Interviewer: This site on dihydrofolate reductase from Rhizobiaceae combines a hydrophobic pocket with charged side chains and exposed loop backbone. A minibinder has to cover the greasy surface without stranding the polar groups around it.

The target is: MKPIVLIAAMDAGRAIGRGNDIPWHIPGEQKAFRELTMGNALIMGRMTFLSLPRPLQGRYCIVLSRSFASQTSEVRSAASVSEALSLASELPGSEIIIGGGQEIYELFLPLARRIHLTVLDAMFGGDRFFPFVPEDEFSICTEERVEGAIPYTRRIYERSSGFPSSL

The starting binder, 67 residues long, is: MTDEERVLELFEEFKRLYQKAEAGDEEAKKKLKDAYEKAKNALKKSKLPYDYLKFFFMFYMGFLEAQ

Computed backbone of the complex, before any changes:
Amino acid sequence: MKPIVLIAAMDAGRAIGRGNDIPWHIPGEQKAFRELTMGNALIMGRMTFLSLPRPLQGRYCIVLSRSFASQTSEVRSAASVSEALSLASELPGSEIIIGGGQEIYELFLPLARRIHLTVLDAMFGGDRFFPFVPEDEFSICTEERVEGAIPYTRRIYERSSGFPSSL
Amino acid sequence: MTDEERVLELFEEFKRLYQKAEAGDEEAKKKLKDAYEKAKNALKKSKLPYDYLKFFFMFYMGFLEAQ
Repeated sequence: MKPIVLIAAMDAGRAIGRGNDIPWHIPGEQKAFRELTMGNALIMGRMTFLSLPRPLQGRYCIVLSRSFASQTSEVRSAASVSEALSLASELPGSEIIIGGGQEIYELFLPLARRIHLTVLDAMFGGDRFFPFVPEDEFSICTEERVEGAIPYTRRIYERSSGFPSSL
Repeated sequence: MTDEERVLELFEEFKRLYQKAEAGDEEAKKKLKDAYEKAKNALKKSKLPYDYLKFFFMFYMGFLEAQ
């Protein structure tokens, strides 16, 4: 079974969306996202997918939505978690990446082996949030502080040894 | 026209210009900031969820960093 990996960035209050006039930015975020996802299946919601300005070369997108349909070699749709995972198991890559939004993170967090989470020191607010990470199920195995105009911390959580995922 | 339809229309114009600009089209580069701001402002006024901005913002900032 390919490990399921969540990738997200959030503010200090867990907000993952940003609709106010002060955008927050993580330098090199697009490049880091590309490096973490290259060669893998990438599951995301319809609205998150529609925010892409171009196809993701070298990634295999699966859109988990009942209101979206596509079955090309680069973009597939799924109506359920089980269907999304079945499609992802047939695609190239060693991992299954979860790209959000909030509903998608909530669906896959119980199944996740690893979480790459960037946390900004500032609180910008928003209307969508990253779910609480159950600390009895995950351990922080890597934590890196990056200083700058808005400092941020990159964390990698791994599911604790001997604690079963839902898969 | 619904708010979602307006937002998606502006995102499609942004995407068209983004792809040309990323490929080196200088006229598209000149128009890209205005298209970005229009789409962002329409989303903000629409009350649609903010996580819609994830890749839109990430990729625009990545384009600026590459310039």

Designer: Every structure and outcome here comes from a computational prediction, with no laboratory measurement behind it. Each candidate is compared with the incumbent, the best design so far.

Interviewer: The first candidate changes phenylalanine 57 to histidine and phenylalanine 59 to threonine, in the binder's third helix. Phe57 touches target Pro23, while Phe59 lies against target Gln30, Leu52, Pro53, Arg54 and Leu56. Is that neutral for binding?

Designer: No, it is predicted to be very detrimental. No reliable pose emerges. Threonine probably leaves much of Phe59's hydrophobic space empty, but the two changes cannot be judged separately.

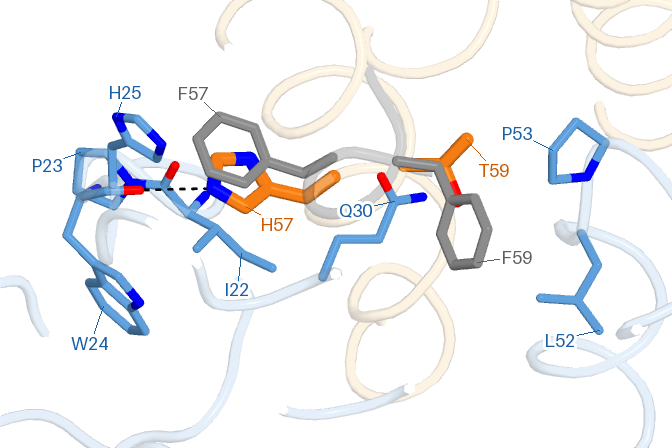
Phenylalanine 57 to histidine and phenylalanine 59 to threonine near target Pro23, Gln30 and Leu52, with old side chains gray, new ones orange and target residues blue. The close-ups each come from a single predicted structure, whose polar contacts are dashed; a bond that most other predictions lack is treated as absent in the text.

Interviewer: Take tyrosine 18 to threonine with phenylalanine 57 to aspartate. Tyr18, in the first helix, rests on target Pro53 and Arg54, and Phe57 on target Pro23. What happens to predicted affinity?

Designer: It falls steeply, and the binder's placement becomes uncertain. Two aromatic rings give way to small polar groups, so lost packing at either position is a plausible cause.

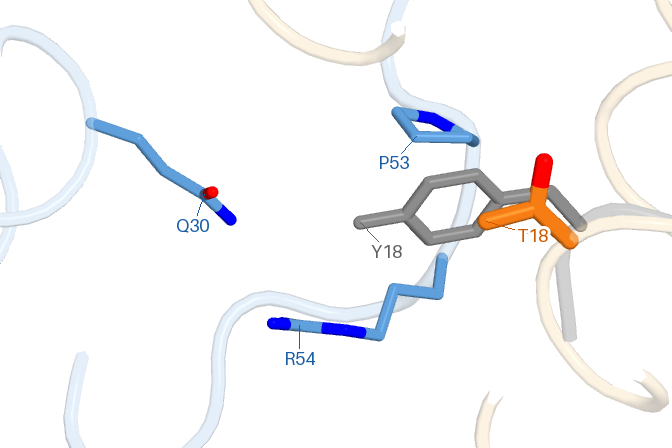
Tyrosine 18 to threonine, overlaid on the incumbent's pose near target Pro53 and Arg54.

Interviewer: Binder Tyr50, at the start of the third helix, contacts target Arg18. Does changing tyrosine 50 to alanine hurt or help?

Designer: It helps predicted binding, and this becomes the incumbent. Ala50 forms a backbone-to-backbone hydrogen bond with target Gly19, suggesting that a small residue lets the helix approach that loop. The gain comes even though binder Phe57 leaves target Pro23 and binder Asp51 nears the like-charged target Glu103.

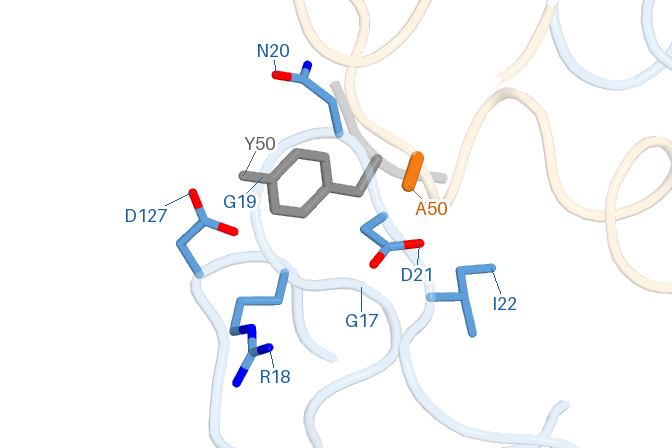
Tyrosine 50 to alanine beside target Arg18, Gly19 and Asn20.

Interviewer: In the binder loop just before that helix, Leu48 hydrogen-bonds through its backbone to target Asn20. Is leucine 48 to isoleucine worth it?

Designer: Probably, yes. A gain in binding is predicted, and the change carries forward. Ile48 keeps the bond and adds packing against target Met47, although binder Lys44 loses its salt bridge to target Asp21. Branching closer to the backbone may put hydrophobic surface where the methionine can reach it.

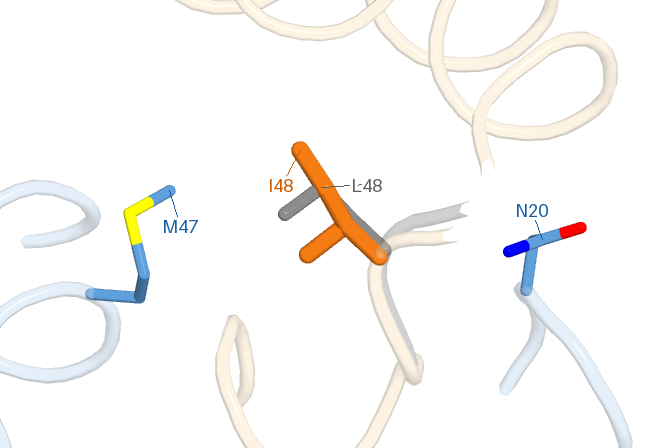
Leucine 48 to isoleucine with target Asn20 and Met47.

Interviewer: In this incumbent, Leu53 of the third helix sits against target Met47 and Ser51. Is leucine 53 to histidine neutral?

Designer: No, predicted binding suffers badly. There is no dependable pose to inspect, but a flat, polar ring is probably a poor substitute for an aliphatic chain beside methionine.

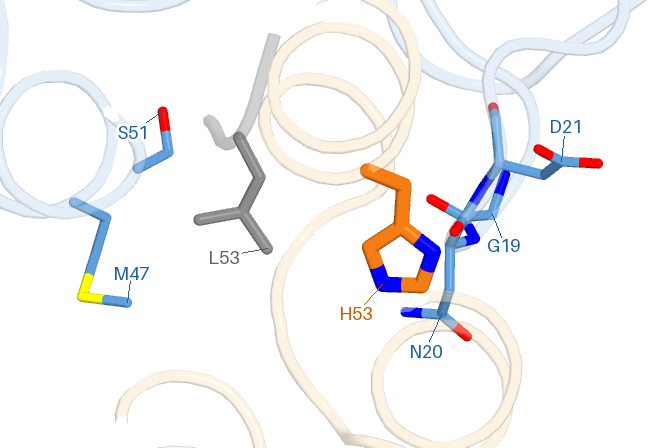
Leucine 53 to histidine, overlaid on the incumbent's pose near target Met47 and Ser51.

Interviewer: Neighboring binder Tyr52 touches target Met47, hydrogen-bonds to target Glu103 and uses its backbone to bond with target Thr48. How does predicted affinity respond to tyrosine 52 to glutamate?

Designer: It holds about steady, so Tyr52 stays. Glutamate keeps the backbone bonds and gains a salt bridge to target Arg128, but loses the ring's contacts and puts negative charge near target Glu103. These effects may cancel.

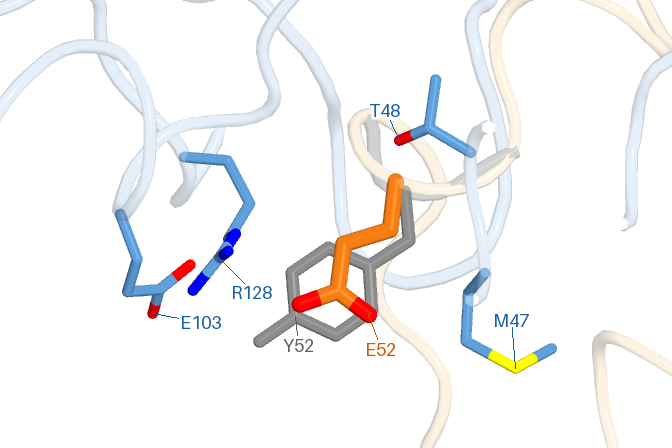
Tyrosine 52 to glutamate among target Met47, Thr48, Glu103 and Arg128.

Interviewer: Back in the binder's loop, Ile48 engages target Asn20 and Met47. Say whether isoleucine 48 to lysine helps or hurts.

Designer: It hurts predicted binding greatly, leaving no trustworthy pose. With isoleucine ahead of leucine and lysine far behind, the position seems to favor a hydrophobic side chain of a particular shape.

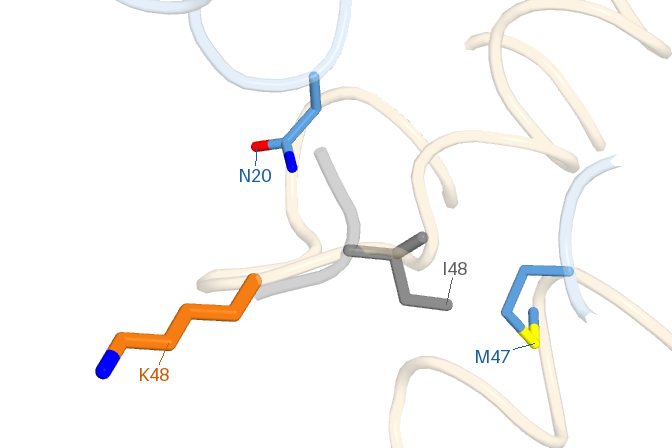
Isoleucine 48 to lysine, overlaid on the incumbent's pose beside target Asn20 and Met47.

Interviewer: Binder Phe59 now nestles among target Gln30, Leu52, Pro53 and Leu56. Is phenylalanine 59 to tryptophan worthwhile?

Designer: Probably not; binding is predicted to fall. Tryptophan keeps those partners and reaches target Phe33, but binder Tyr18 loses target Arg54, and binder Phe55 loses its packing against target Ser51. The larger ring may fit at its neighbors' expense.

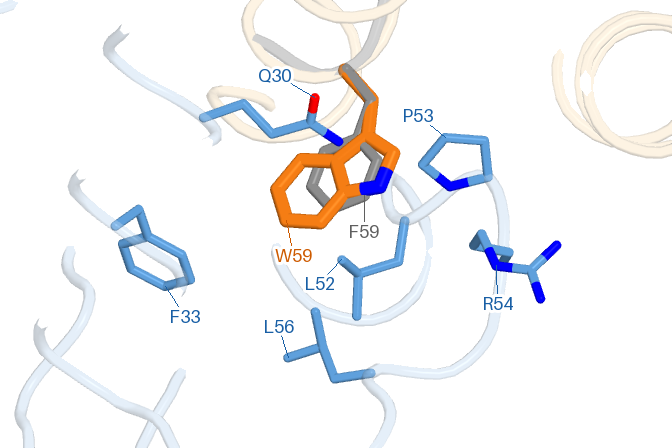
Phenylalanine 59 to tryptophan among target Gln30, Phe33, Leu52 and Leu56.

Interviewer: Next door, binder Met58 lies against target Glu29, Gln30 and Phe33. Is methionine 58 to histidine a neutral change?

Designer: No, it is detrimental in the prediction. Of those target residues, histidine retains only Glu29, while binder Asp51 picks up target Gly101. The shorter, more polar side chain apparently cannot cover the same stretch of target helix.

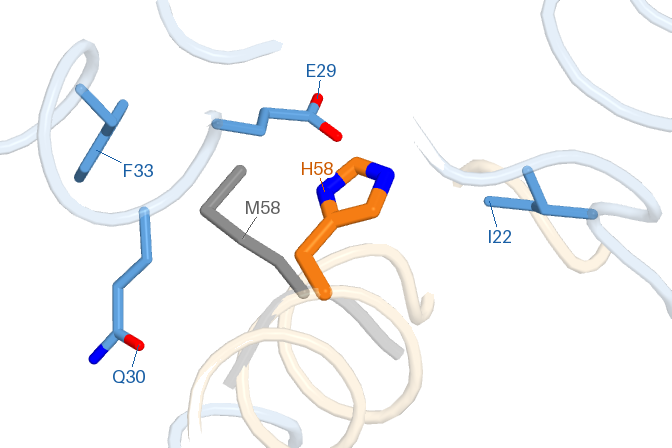
Methionine 58 to histidine near target Glu29, Gln30 and Phe33.

Interviewer: Lys44, in the binder's second helix, only grazes target Asn20. Describe the effect of lysine 44 to arginine.

Designer: Predicted affinity is essentially unchanged, and the incumbent stands. Arginine brushes target Asn20 and Asp21. Exchanging one positive group for another probably matters little with such light contact.

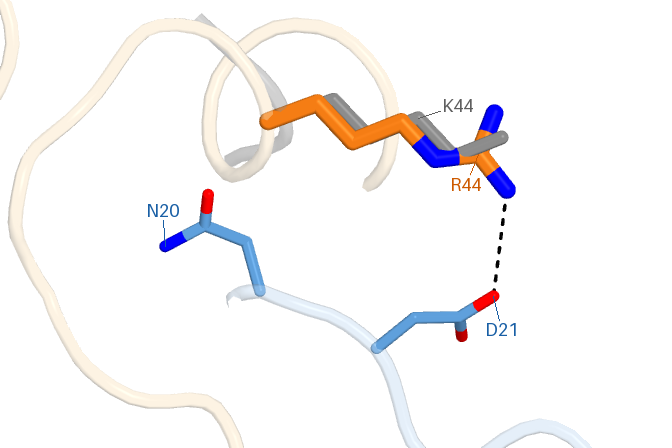
Lysine 44 to arginine beside target Asn20 and Asp21.

Interviewer: Consider glutamate 22 to alanine with aspartate 51 to lysine. Glu22, in the first helix, forms a salt bridge with target Arg54. Asp51, in the third, forms one with target Arg128, touches target Ile16 and bonds to the backbone of target Gln102. Does the pair hurt or help?

Designer: It hurts severely in the prediction, and the binder has no well-defined placement. Both acidic partners of the target's arginines disappear, and lysine may be repelled by target Arg128. Either change could dominate.

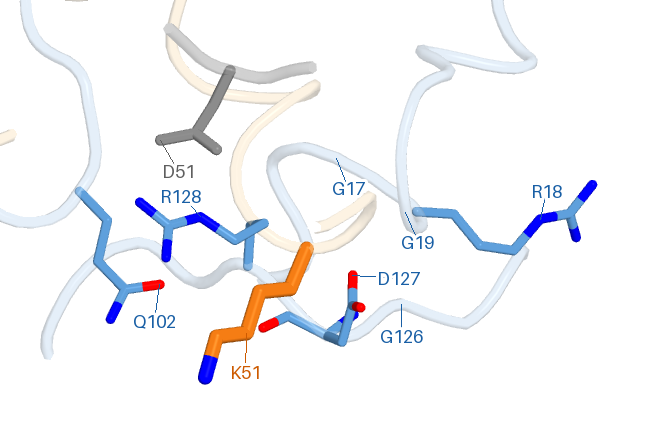
Aspartate 51 to lysine, overlaid on the incumbent's pose near target Gln102 and Arg128.

Interviewer: What about phenylalanine 11 to leucine with methionine 61 to arginine? Phe11, in the first helix, contacts target Ser51, and Met61, in the third, contacts target His25. Worth making?

Designer: Probably, yes. Binding is predicted to improve, and both changes enter the incumbent. Leu11 only skims target Leu50. Arg61 keeps the His25 contact and hydrogen-bonds to the backbone of target Ile22 and Trp24, while binder Glu65 adds packing against target His25. Arginine's donors suit exposed carbonyls, which could explain the gain, though neither change is tested alone.

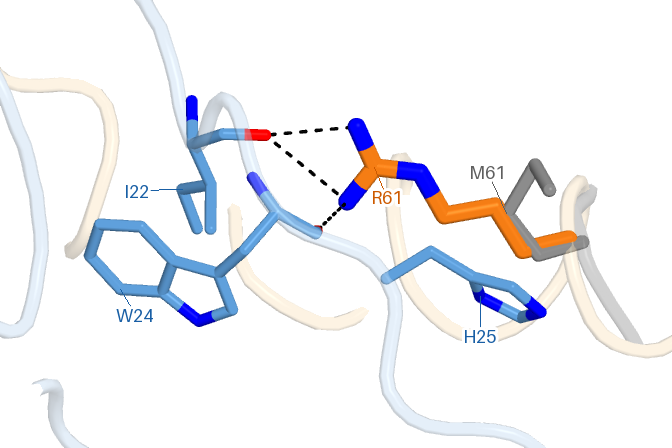
Methionine 61 to arginine with target Ile22, Trp24 and His25.

Interviewer: Binder Phe59 still touches target Gln30, Leu52, Pro53 and Leu56. On this incumbent, is phenylalanine 59 to tryptophan neutral?

Designer: Yes, predicted binding is about the same, so Phe59 stays. Tryptophan again reaches target Phe33 and binder Tyr18 again loses target Arg54, but binder Phe55 keeps its packing. That may explain the milder result. In neither setting does the extra bulk bring a gain.

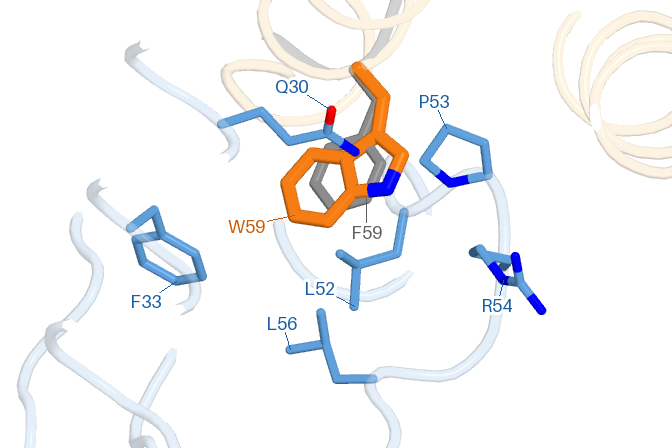
Phenylalanine 59 to tryptophan near target Phe33, Pro53 and Arg54.

Interviewer: Now glutamine 19 to arginine with methionine 58 to phenylalanine. Gln19, in the first helix, bonds to the backbone of target Pro53 and touches target Arg54. Met58 meets target Glu29, Gln30 and Phe33. Where does predicted affinity go?

Designer: It stays roughly level, and neither change is kept. Both new residues preserve those contacts, Phe58 adds a backbone hydrogen bond to target Gln30, and binder Lys15 reaches target Leu52. However, binder Tyr18 loses target Arg54, and binder Phe59 loses target Gln30 and Leu52. The packing seems merely redistributed.

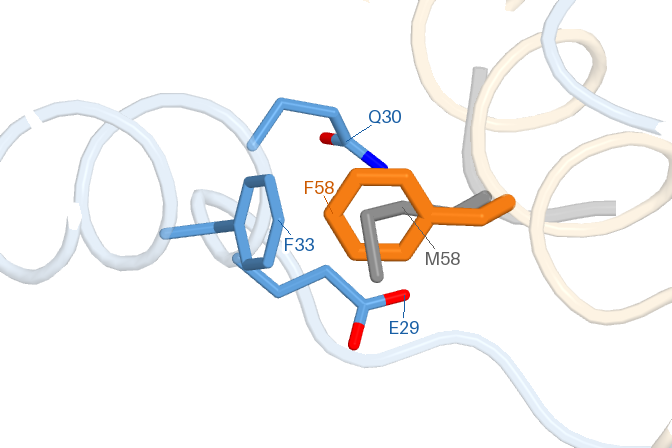
Methionine 58 to phenylalanine against target Glu29, Gln30 and Phe33.

Interviewer: Binder Leu53 rests on target Met47 and Ser51. Farther along its helix, Glu65 touches target His25 and Pro27, and hydrogen-bonds to that histidine and the backbone of target Gly28. Does leucine 53 to threonine with glutamate 65 to tryptophan help or hurt?

Designer: It hurts predicted binding by a wide margin, with no convincing pose. Threonine offers less hydrophobic surface, and tryptophan cannot accept hydrogen bonds as glutamate does. The earlier histidine result makes position 53 a suspect, but both may contribute.

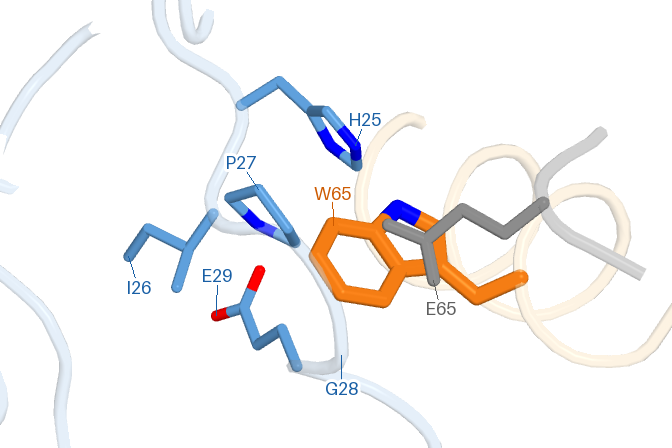
Glutamate 65 to tryptophan, overlaid on the incumbent's pose near target His25, Pro27 and Gly28.

Interviewer: Binder Ala50 sits against target Gly19, Asn20 and Asp21. Binder Lys54 touches target Thr48 and hydrogen-bonds to target Tyr105 and the backbone of target Gly99. Is alanine 50 to lysine with lysine 54 to tyrosine worth it?

Designer: Probably not; a large drop in binding is predicted. Lys50 loses the Gly19 bond and makes only glancing contacts, while Tyr54 trades lysine's partners for a hydrogen bond to target Glu29. Binder Leu43, Tyr52 and Phe57 also lose contacts, although Glu4 and Arg61 gain some. Bulk at 50, lost anchoring at 54, or both may shift the helix.

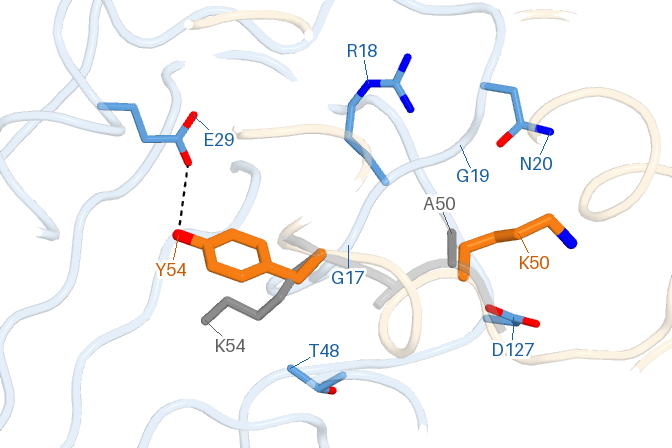
Alanine 50 to lysine and lysine 54 to tyrosine near target Gly19, Asn20, Glu29 and Thr48.

Interviewer: Which design ranks highest overall?

Designer: The one combining tyrosine 50 to alanine, leucine 48 to isoleucine, phenylalanine 11 to leucine and methionine 61 to arginine. Its predicted binding is far better than the starting binder's, and its interface is modelled with confidence.

Its sequence is: MTDEERVLELLEEFKRLYQKAEAGDEEAKKKLKDAYEKAKNALKKSKIPADYLKFFFMFYRGFLEAQ

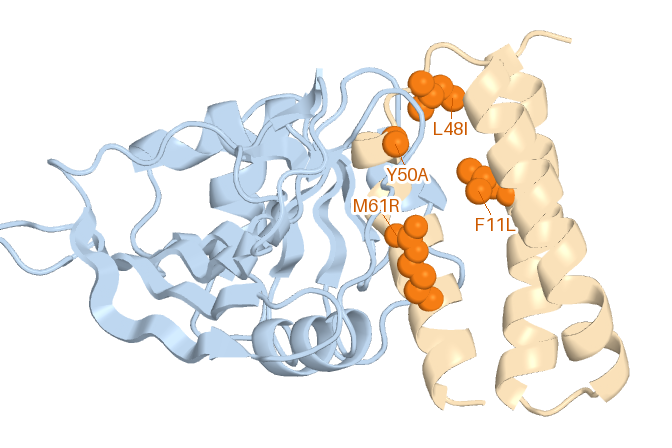
The whole final complex, with the target pale blue, the binder pale orange and side chains that differ from the start as orange spheres.

Interviewer: So what does this target want from a binder?

Designer: The predictions favor a third helix with a hydrophobic center, where binder Phe55, Met58 and Phe59 cover the surface around target Phe33 and Leu52. Aliphatic residues at binder positions 48 and 53 suit target Met47, and a small residue at 50 suits the loop around target Gly19.

Around that center, they favor matched polar groups: binder Asp51 and Glu22 facing the target's arginines, Lys54 and Arg61 donating hydrogen bonds to target backbone, and Glu65 meeting target His25. Binder Tyr18 and Phe57 add aromatic packing. Support for these residues is less direct, since it comes from modelled contacts and paired changes.

Predicted binding tolerates arginine at binder position 44 and glutamate at 52. The predictions argue against lysine at 48, histidine at 53 or 58, and replacing the aromatic residues at 18, 57 and 59 with smaller polar ones, and they give no reason to enlarge Phe59.